Side-chain replacements in a minibinder against MobB

The target was molybdopterin-guanine dinucleotide biosynthesis protein B (MobB) from Thiohalophilus sp.

Target sequence: MIEAPCPLLGFVGYSGSGKTTLLTQLIALLRERGYQLGVIKHAHHQFDIDYPGKDSYELRHAGASQMLVASQNRWALITETPLQNHDPQLEELIPKLDCDGLDLILVEGFKHAAYTKLEVYRDVVSHSPLYVDDPQIIALITELPTDIDAGLSLLDINNPPAIADFVEAFIQQNRG

Starting binder sequence: MEEGETEEERRERLREFAKAVLHLLFKLLFKLARLIKALGGKDPEKVAEYKRLIEIAKAMKKYYIAIVRAQ

Folding the sequences together gives this model.
Amino acid sequence: MIEAPCPLLGFVGYSGSGKTTLLTQLIALLRERGYQLGVIKHAHHQFDIDYPGKDSYELRHAGASQMLVASQNRWALITETPLQNHDPQLEELIPKLDCDGLDLILVEGFKHAAYTKLEVYRDVVSHSPLYVDDPQIIALITELPTDIDAGLSLLDINNPPAIADFVEAFIQQNRG
Amino acid sequence: MEEGETEEERRERLREFAKAVLHLLFKLLFKLARLIKALGGKDPEKVAEYKRLIEIAKAMKKYYIAIVRAQ
Repeated sequence: MIEAPCPLLGFVGYSGSGKTTLLTQLIALLRERGYQLGVIKHAHHQFDIDYPGKDSYELRHAGASQMLVASQNRWALITETPLQNHDPQLEELIPKLDCDGLDLILVEGFKHAAYTKLEVYRDVVSHSPLYVDDPQIIALITELPTDIDAGLSLLDINNPPAIADFVEAFIQQNRG
Repeated sequence: MEEGETEEERRERLREFAKAVLHLLFKLLFKLARLIKALGGKDPEKVAEYKRLIEIAKAMKKYYIAIVRAQ
């Protein structure tokens, strides 16, 4: 079980399940309720958060190993990992957040990591739900309107406020 | 260990079969739920029939989840 200095909750599901859309809605709802949130996202491919022509992009591609960009309202640190031969581990990423000011860390992805997760599931995916062989998934967020097996919560993907209620209860139960 | 399918390989094959059955069961559950919704409270005998099929599918789902988790 992965340890974190504040509550840690994952959102997992196969491609096309609607995880990011749902997380965007939930973040807004929880922020409105007064919660401070961190977010970790597992990106499966190379990514840039800047693009050619930006000063940050040009300085990074000139060879900077770390790039810090700051303004009065925010800062961002980009660390290059060109010698890394594997996907990052969730345990390695948690300490990179300043958790002292956070009520919850939301994680998008890392479906195989040993932490508490909610699954977003739609009938268009070509697999059984992940929860069937992962007991650390505690809820299924789906369009399915019928009861689900005992020991698993069923949440309506079309009712983000109710999902936010569930997440809020999780925060309250896991406050250290 | 000898050539052929190991115990671990046999367990994985059973696990993958159970997950394939579960996928079909979840598709059936979605379809039955949509059929009930499409009826909109009309034809209570057909609604009752679909609900009985849902209960059978839920029982089969529970059985195959137990198989997956035992492997």

All structures and binding effects described here were computed rather than measured, and however reasonable they seem, they remain predictions.

Variant 1. L22V, F26L and I65M were made in the starting design, the initial reference. Binder L22 had rested on target V132, F26 on target P129 and Y131, and I65 on target Y131 and V132. Predicted affinity was lower, and the replacements were dropped. V22 and L26 kept the same partners, but M65 lost target Y131, and binder H23 lost its contacts with target V125 to H127. The smaller side chains on helix 1 may have seated it less well, though no single replacement could be blamed.

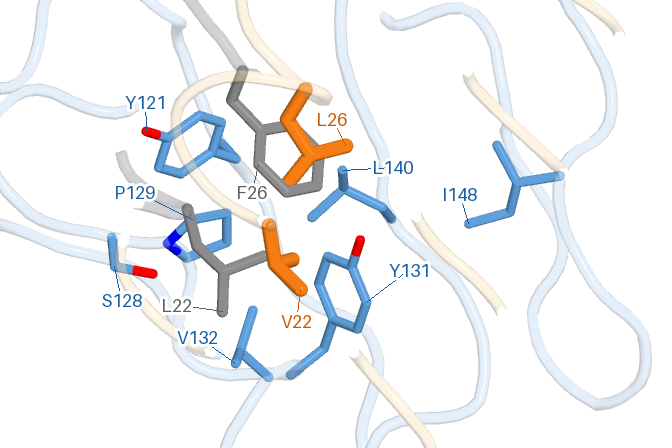
F26L and L22V near target P129, Y131 and V132, with old side chains gray, new ones orange and target residues blue. Only one of the repeated predictions is pictured each time, with dashes for its possible hydrogen bonds; a bond that most other predictions lack is treated as absent in the text.

Variant 2. F30Q and R34Q on helix 1 were combined with I54F on helix 2. F30 had lain against target Y121, D123 and L144, R34 had formed a salt bridge with target D123, and I54 had no consistent partner. Predicted affinity came out far lower, so the reference stood. The variant could not be placed reliably on the target. Losing an aromatic ring and a positive charge together was a plausible cause, although the bulkier F54 may have contributed.

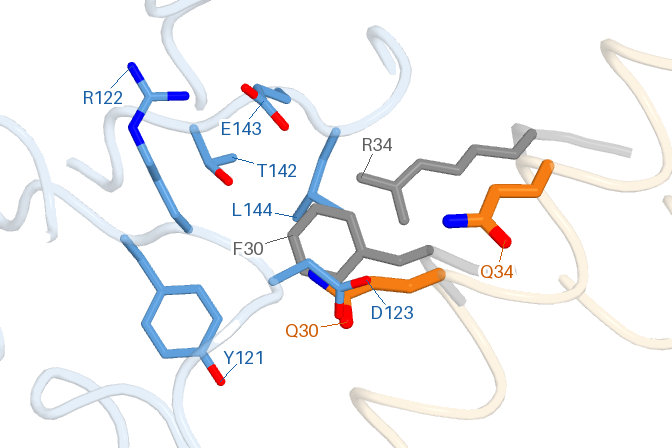
F30Q and R34Q beside target Y121, D123 and L144.

Variant 3. The replacements were H23Y and K58M. H23, on helix 1, had lain along target loop residues S126 to S128 and hydrogen-bonded to the V125 backbone. K58, on helix 2, had touched target D147. Predicted affinity was far higher, and this variant became the reference. Y23 covered the same loop without the hydrogen bond, while M58 met target I148 and A150. Binder F26 also reached target Y121 and L144, and binder K27 gained a salt bridge with target D123. A larger ring and an uncharged, flexible side chain probably allowed closer packing, but their contributions were not separated.

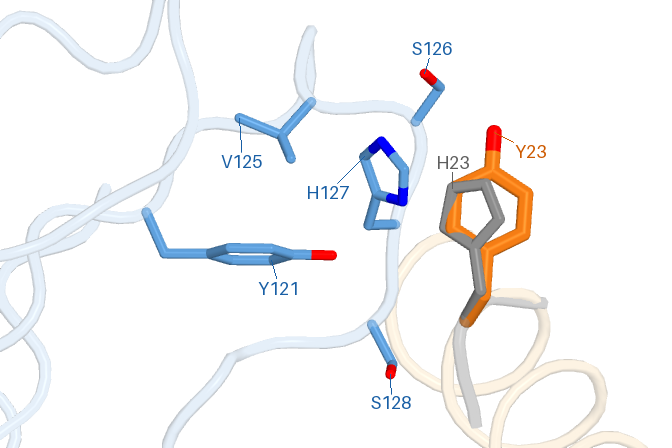
H23Y alongside target V125, S126, H127 and S128.

Variant 4. M1P, L29M and K62R were introduced together. L29, on helix 1, had only grazed target L144, while the terminal M1 and helix 2's K62 had no lasting target contact. With a higher predicted affinity, this variant took over as the reference. The new side chains made no additional contacts themselves. Elsewhere, binder F26 reached target L140, binder K51 paired with target D147, binder A33 exchanged target P145 for L144, and binder M58 lost target I148. The benefit may have come indirectly, through a small adjustment in how the helices sat.

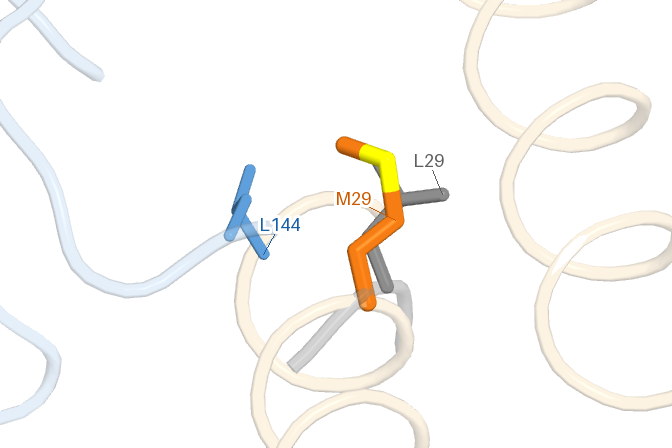
L29M next to target L144.

Variant 5. R15M, Y23P and F30W all fell on helix 1. R15 had formed a salt bridge with target D133, Y23 had covered target S126 to S128, and F30 had nestled among target Y121 to D123, E143 and L144. The result was a far lower predicted affinity, and nothing was kept. No dependable binding arrangement emerged. Proline lacks the backbone hydrogen-bond donor that a helix needs and may have distorted this one, while the lost charge and larger ring could also have mattered.

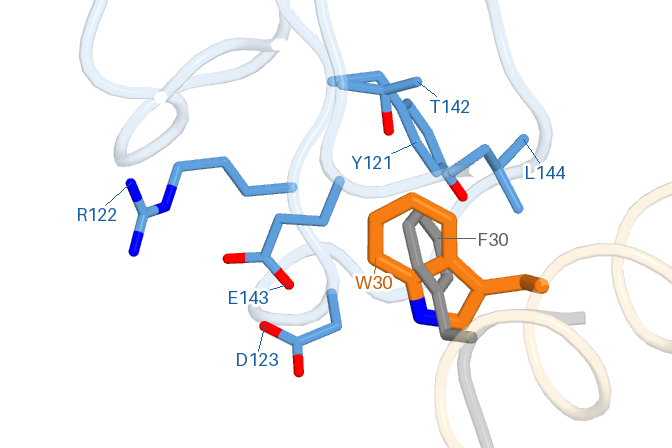
F30W among target Y121, R122, D123, E143 and L144.

Variant 6. This variant carried L22F, K27R and K51P. L22 had touched target V132. K27 had paired with target D123 and hydrogen-bonded to the D123 and V125 backbones, and K51 had paired with target D147. Predicted affinity fell far below that of the reference, which was retained. The binder's position on the target was uncertain. P51 removed a charge and may have disturbed helix 2, and crowding by F22 or R27 was also possible.

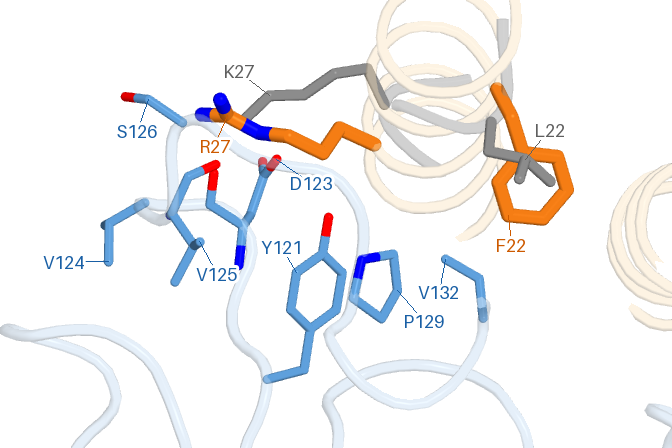
K27R and L22F, overlaid on the reference pose, near target D123, V125 and V132.

Variant 7. Helix 1 received R15H, M29P and F30L. R15 had paired with target D133, M29 had brushed target L144, and F30 had sat between target Y121 to D123 and E143 to L144. The variant was set aside with a far lower predicted affinity. Its modelled placement was too uncertain to show new contacts. A mid-helix proline beside a reduced hydrophobic anchor was a likely cause, and a mostly neutral histidine would poorly replace the charge of R15.

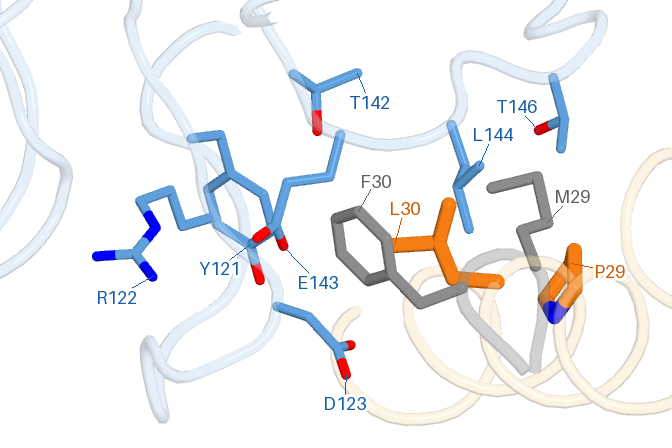
F30L and M29P near target Y121, D123 and L144.

Variant 8. Y23G was combined with M29L and M58K, both returns to starting residues. Y23 had lain on target S126 to S128, M29 had skimmed target L144, and M58 had touched target A150. Predicted affinity was far lower, leaving the reference unchanged. G23 hardly reached the target loop, and L29 stayed peripheral. K58 formed a salt bridge with target D147, but binder K51 lost its own, and binder F26 lost target L140. Glycine probably cost both packing surface and helix stability, while the new salt bridge merely displaced an existing one.

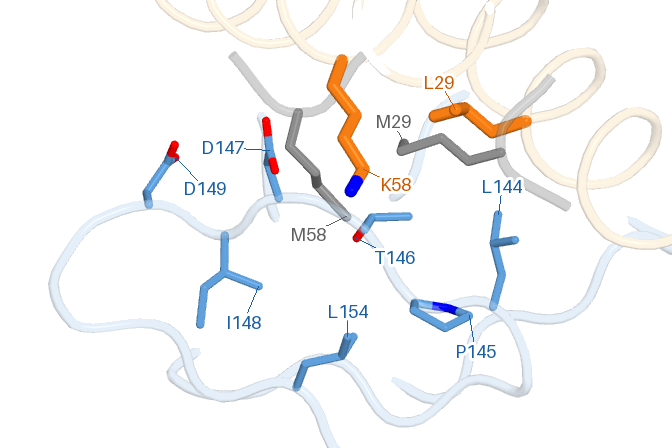
M58K and M29L beside target L144, T146 and D147.

Variant 9. M29Q was paired with R69L. M29 had made glancing contact with target L144. R69, near the end of helix 2, had hydrogen-bonded to the backbones of target Y131 and V132 and leaned on V132 and P135. This pair gave a far lower predicted affinity and was not carried forward. The binder shifted on the target, with Q29 hydrogen-bonding to target Y131 and L69 lying on target L144. A leucine side chain cannot donate hydrogen bonds, so the shift suggested that R69 had helped set the binder's orientation.

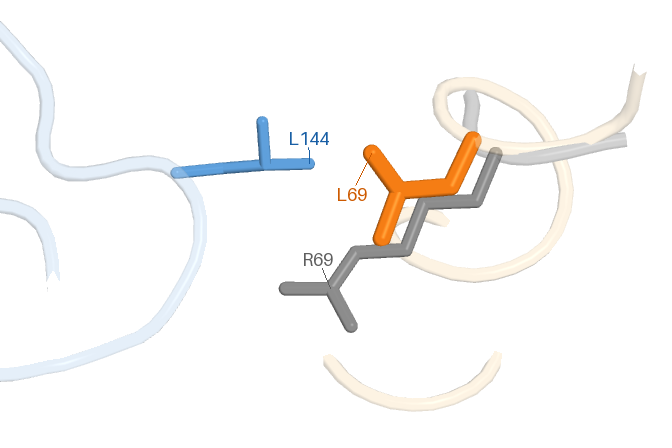
R69L near target L144, with the reference binder overlaid on the variant's pose.

Variant 10. V47T and K51R were made on helix 2. V47 had no regular target partner, and K51 had formed a salt bridge with target D147. Predicted affinity dropped sharply, and both were discarded. No trustworthy pose was obtained. The contacts did not explain so large an effect, since arginine retains the positive charge. The polar T47 may have unsettled the binder's own packing.

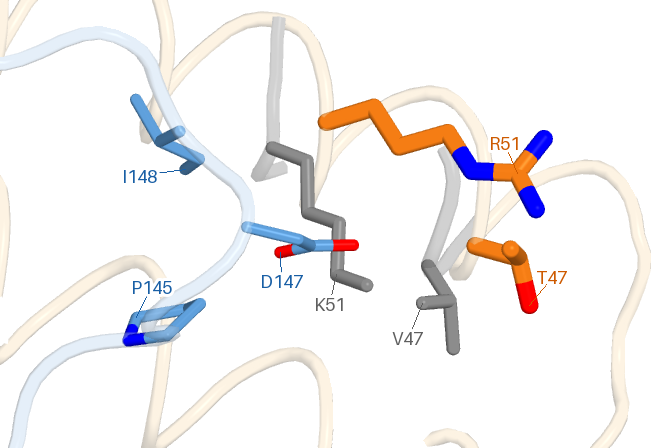
K51R and V47T, overlaid on the reference pose, near target P145, D147 and I148.

Variant 11. The replacements were L22E, F30Y and R34A. L22 had rested on target V132, F30 had contacted target Y121 to D123, E143 and L144, and R34 had paired with target D123. The reference was kept, as predicted affinity was far lower. E22 still touched target V132 and hydrogen-bonded to S128. Y30 hydrogen-bonded to target T142 and the E143 backbone but left Y121 and R122. A34 had no steady partner, and binder F26 lost target Y131. The added hydrogen bonds apparently did not repay the lost packing and salt bridge, perhaps because polar groups must shed water to enter an interface.

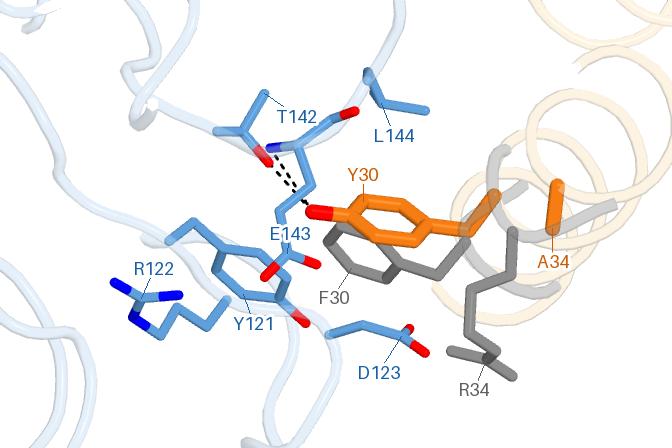
F30Y and R34A beside target Y121, D123, T142 and E143.

Variant 12. Glutamine was introduced through M29Q, R34Q and E55Q. M29 had lightly touched target L144, R34 had paired with target D123, and E55 had lain against target I148. Predicted affinity proved far lower, and the variant was dropped. Q29 rested on target L144, Q34 kept a neutral hydrogen bond to target D123, and Q55 had no consistent contact. Binder K61 also lost its hydrogen bonds to target Y131 and A150. This was consistent with target D123 preferring a charged partner, though the other replacements may have shared the cost.

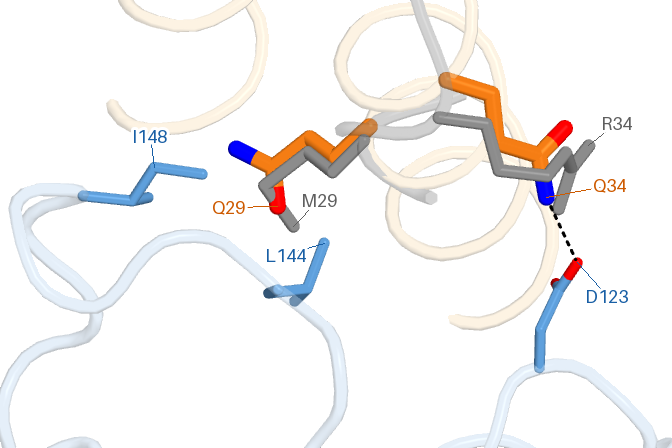
R34Q and M29Q near target D123, L144 and I148.

Variant 13. R34K was tested with I65T. R34 had formed a salt bridge with target D123, and I65 had covered target Y131 and V132. Predicted affinity was lower, so neither was adopted. K34 preserved the salt bridge, whereas T65 touched only target V132. The smaller, more polar threonine was the likelier cause, echoing the loss of the same Y131 contact in variant 1, but it was not tested alone.

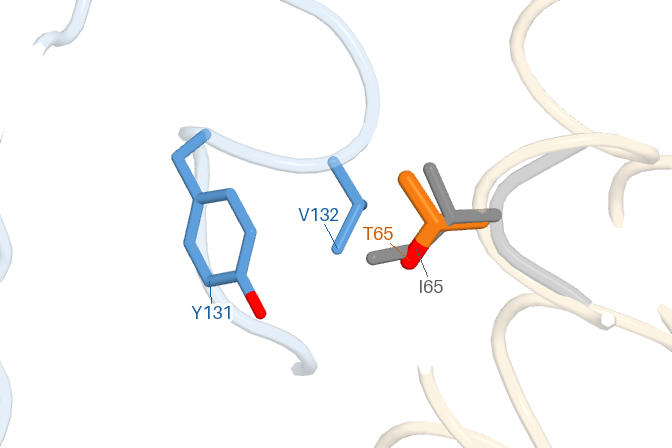
I65T against target Y131 and V132.

Variant 14. K27D, K51R and R69E were combined. K27 had engaged the charge of target D123 and the D123 and V125 backbones, and K51 had paired with target D147. R69 had bonded to the target backbone at Y131 and V132 and touched P135. A far lower predicted affinity left the reference in place. The binder found no well-defined position. The acidic D27 and E69 could not donate the former hydrogen bonds and were probably repelled by target D123, D133 and D134.

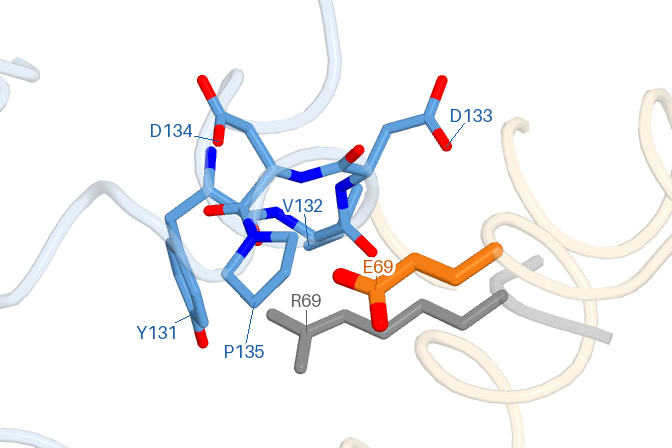
R69E, overlaid on the reference pose, beside target Y131 to P135.

Variant 15. This variant carried M29I, F30Q and K61M. M29 had grazed target L144, and F30 had contacted target Y121 to D123, E143 and L144. K61 had hydrogen-bonded to target Y131 and the A150 backbone. Predicted affinity was far lower, and the replacements were not kept. I29 lay on target L144 and P145, Q30 retained only target D123 and L144, and M61 exchanged its hydrogen bonds for contact with target L152. Binder F26 lost target Y131, and binder R69 lost its bond to target V132. Extra packing at the edge apparently could not offset these central losses.

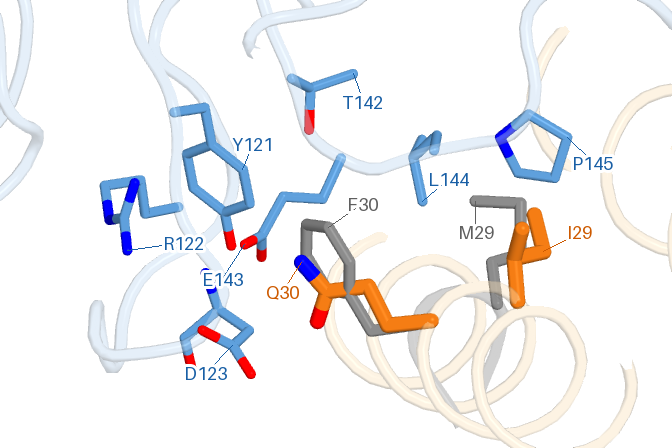
F30Q and M29I near target Y121, D123, L144 and P145.

The best design overall was variant 4, which carried M1P, H23Y, L29M, K58M and K62R and had a far higher predicted affinity than the start.

Final binder sequence: PEEGETEEERRERLREFAKAVLYLLFKLMFKLARLIKALGGKDPEKVAEYKRLIEIAMAMKRYYIAIVRAQ

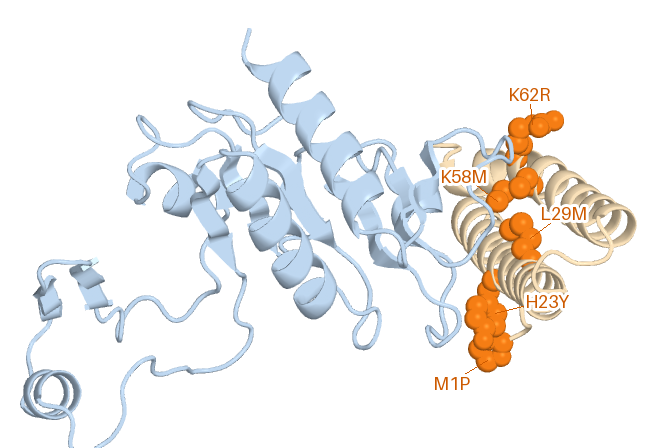
The whole final complex, with the target pale blue, the binder pale orange and side chains that differ from the start as orange spheres.

The predictions favored a hydrophobic center bordered by positive charges, although every variant combined replacements, so individual preferences remained inferences. On helix 1, phenylalanines at binder positions 26 and 30 covered the target surface around Y121, Y131 and L144, and tyrosine at 23 suited the target's S126 to S128 loop. Binder L22, I65 and V68 supplied aliphatic packing around target V132, and methionine at 58 suited the area near target A150.

Around that center, the favored design matched the target's acidic residues with basic ones: binder R15 and K19 for D133, binder K27 and R34 for D123, and binder K51 for D147. Binder K27, K61 and R69 also donated hydrogen bonds to the target backbone. The predictions disfavored variants that neutralized or reversed these charges, put proline or glycine within the helices, or made the central side chains smaller or more polar, even when new contacts appeared in exchange.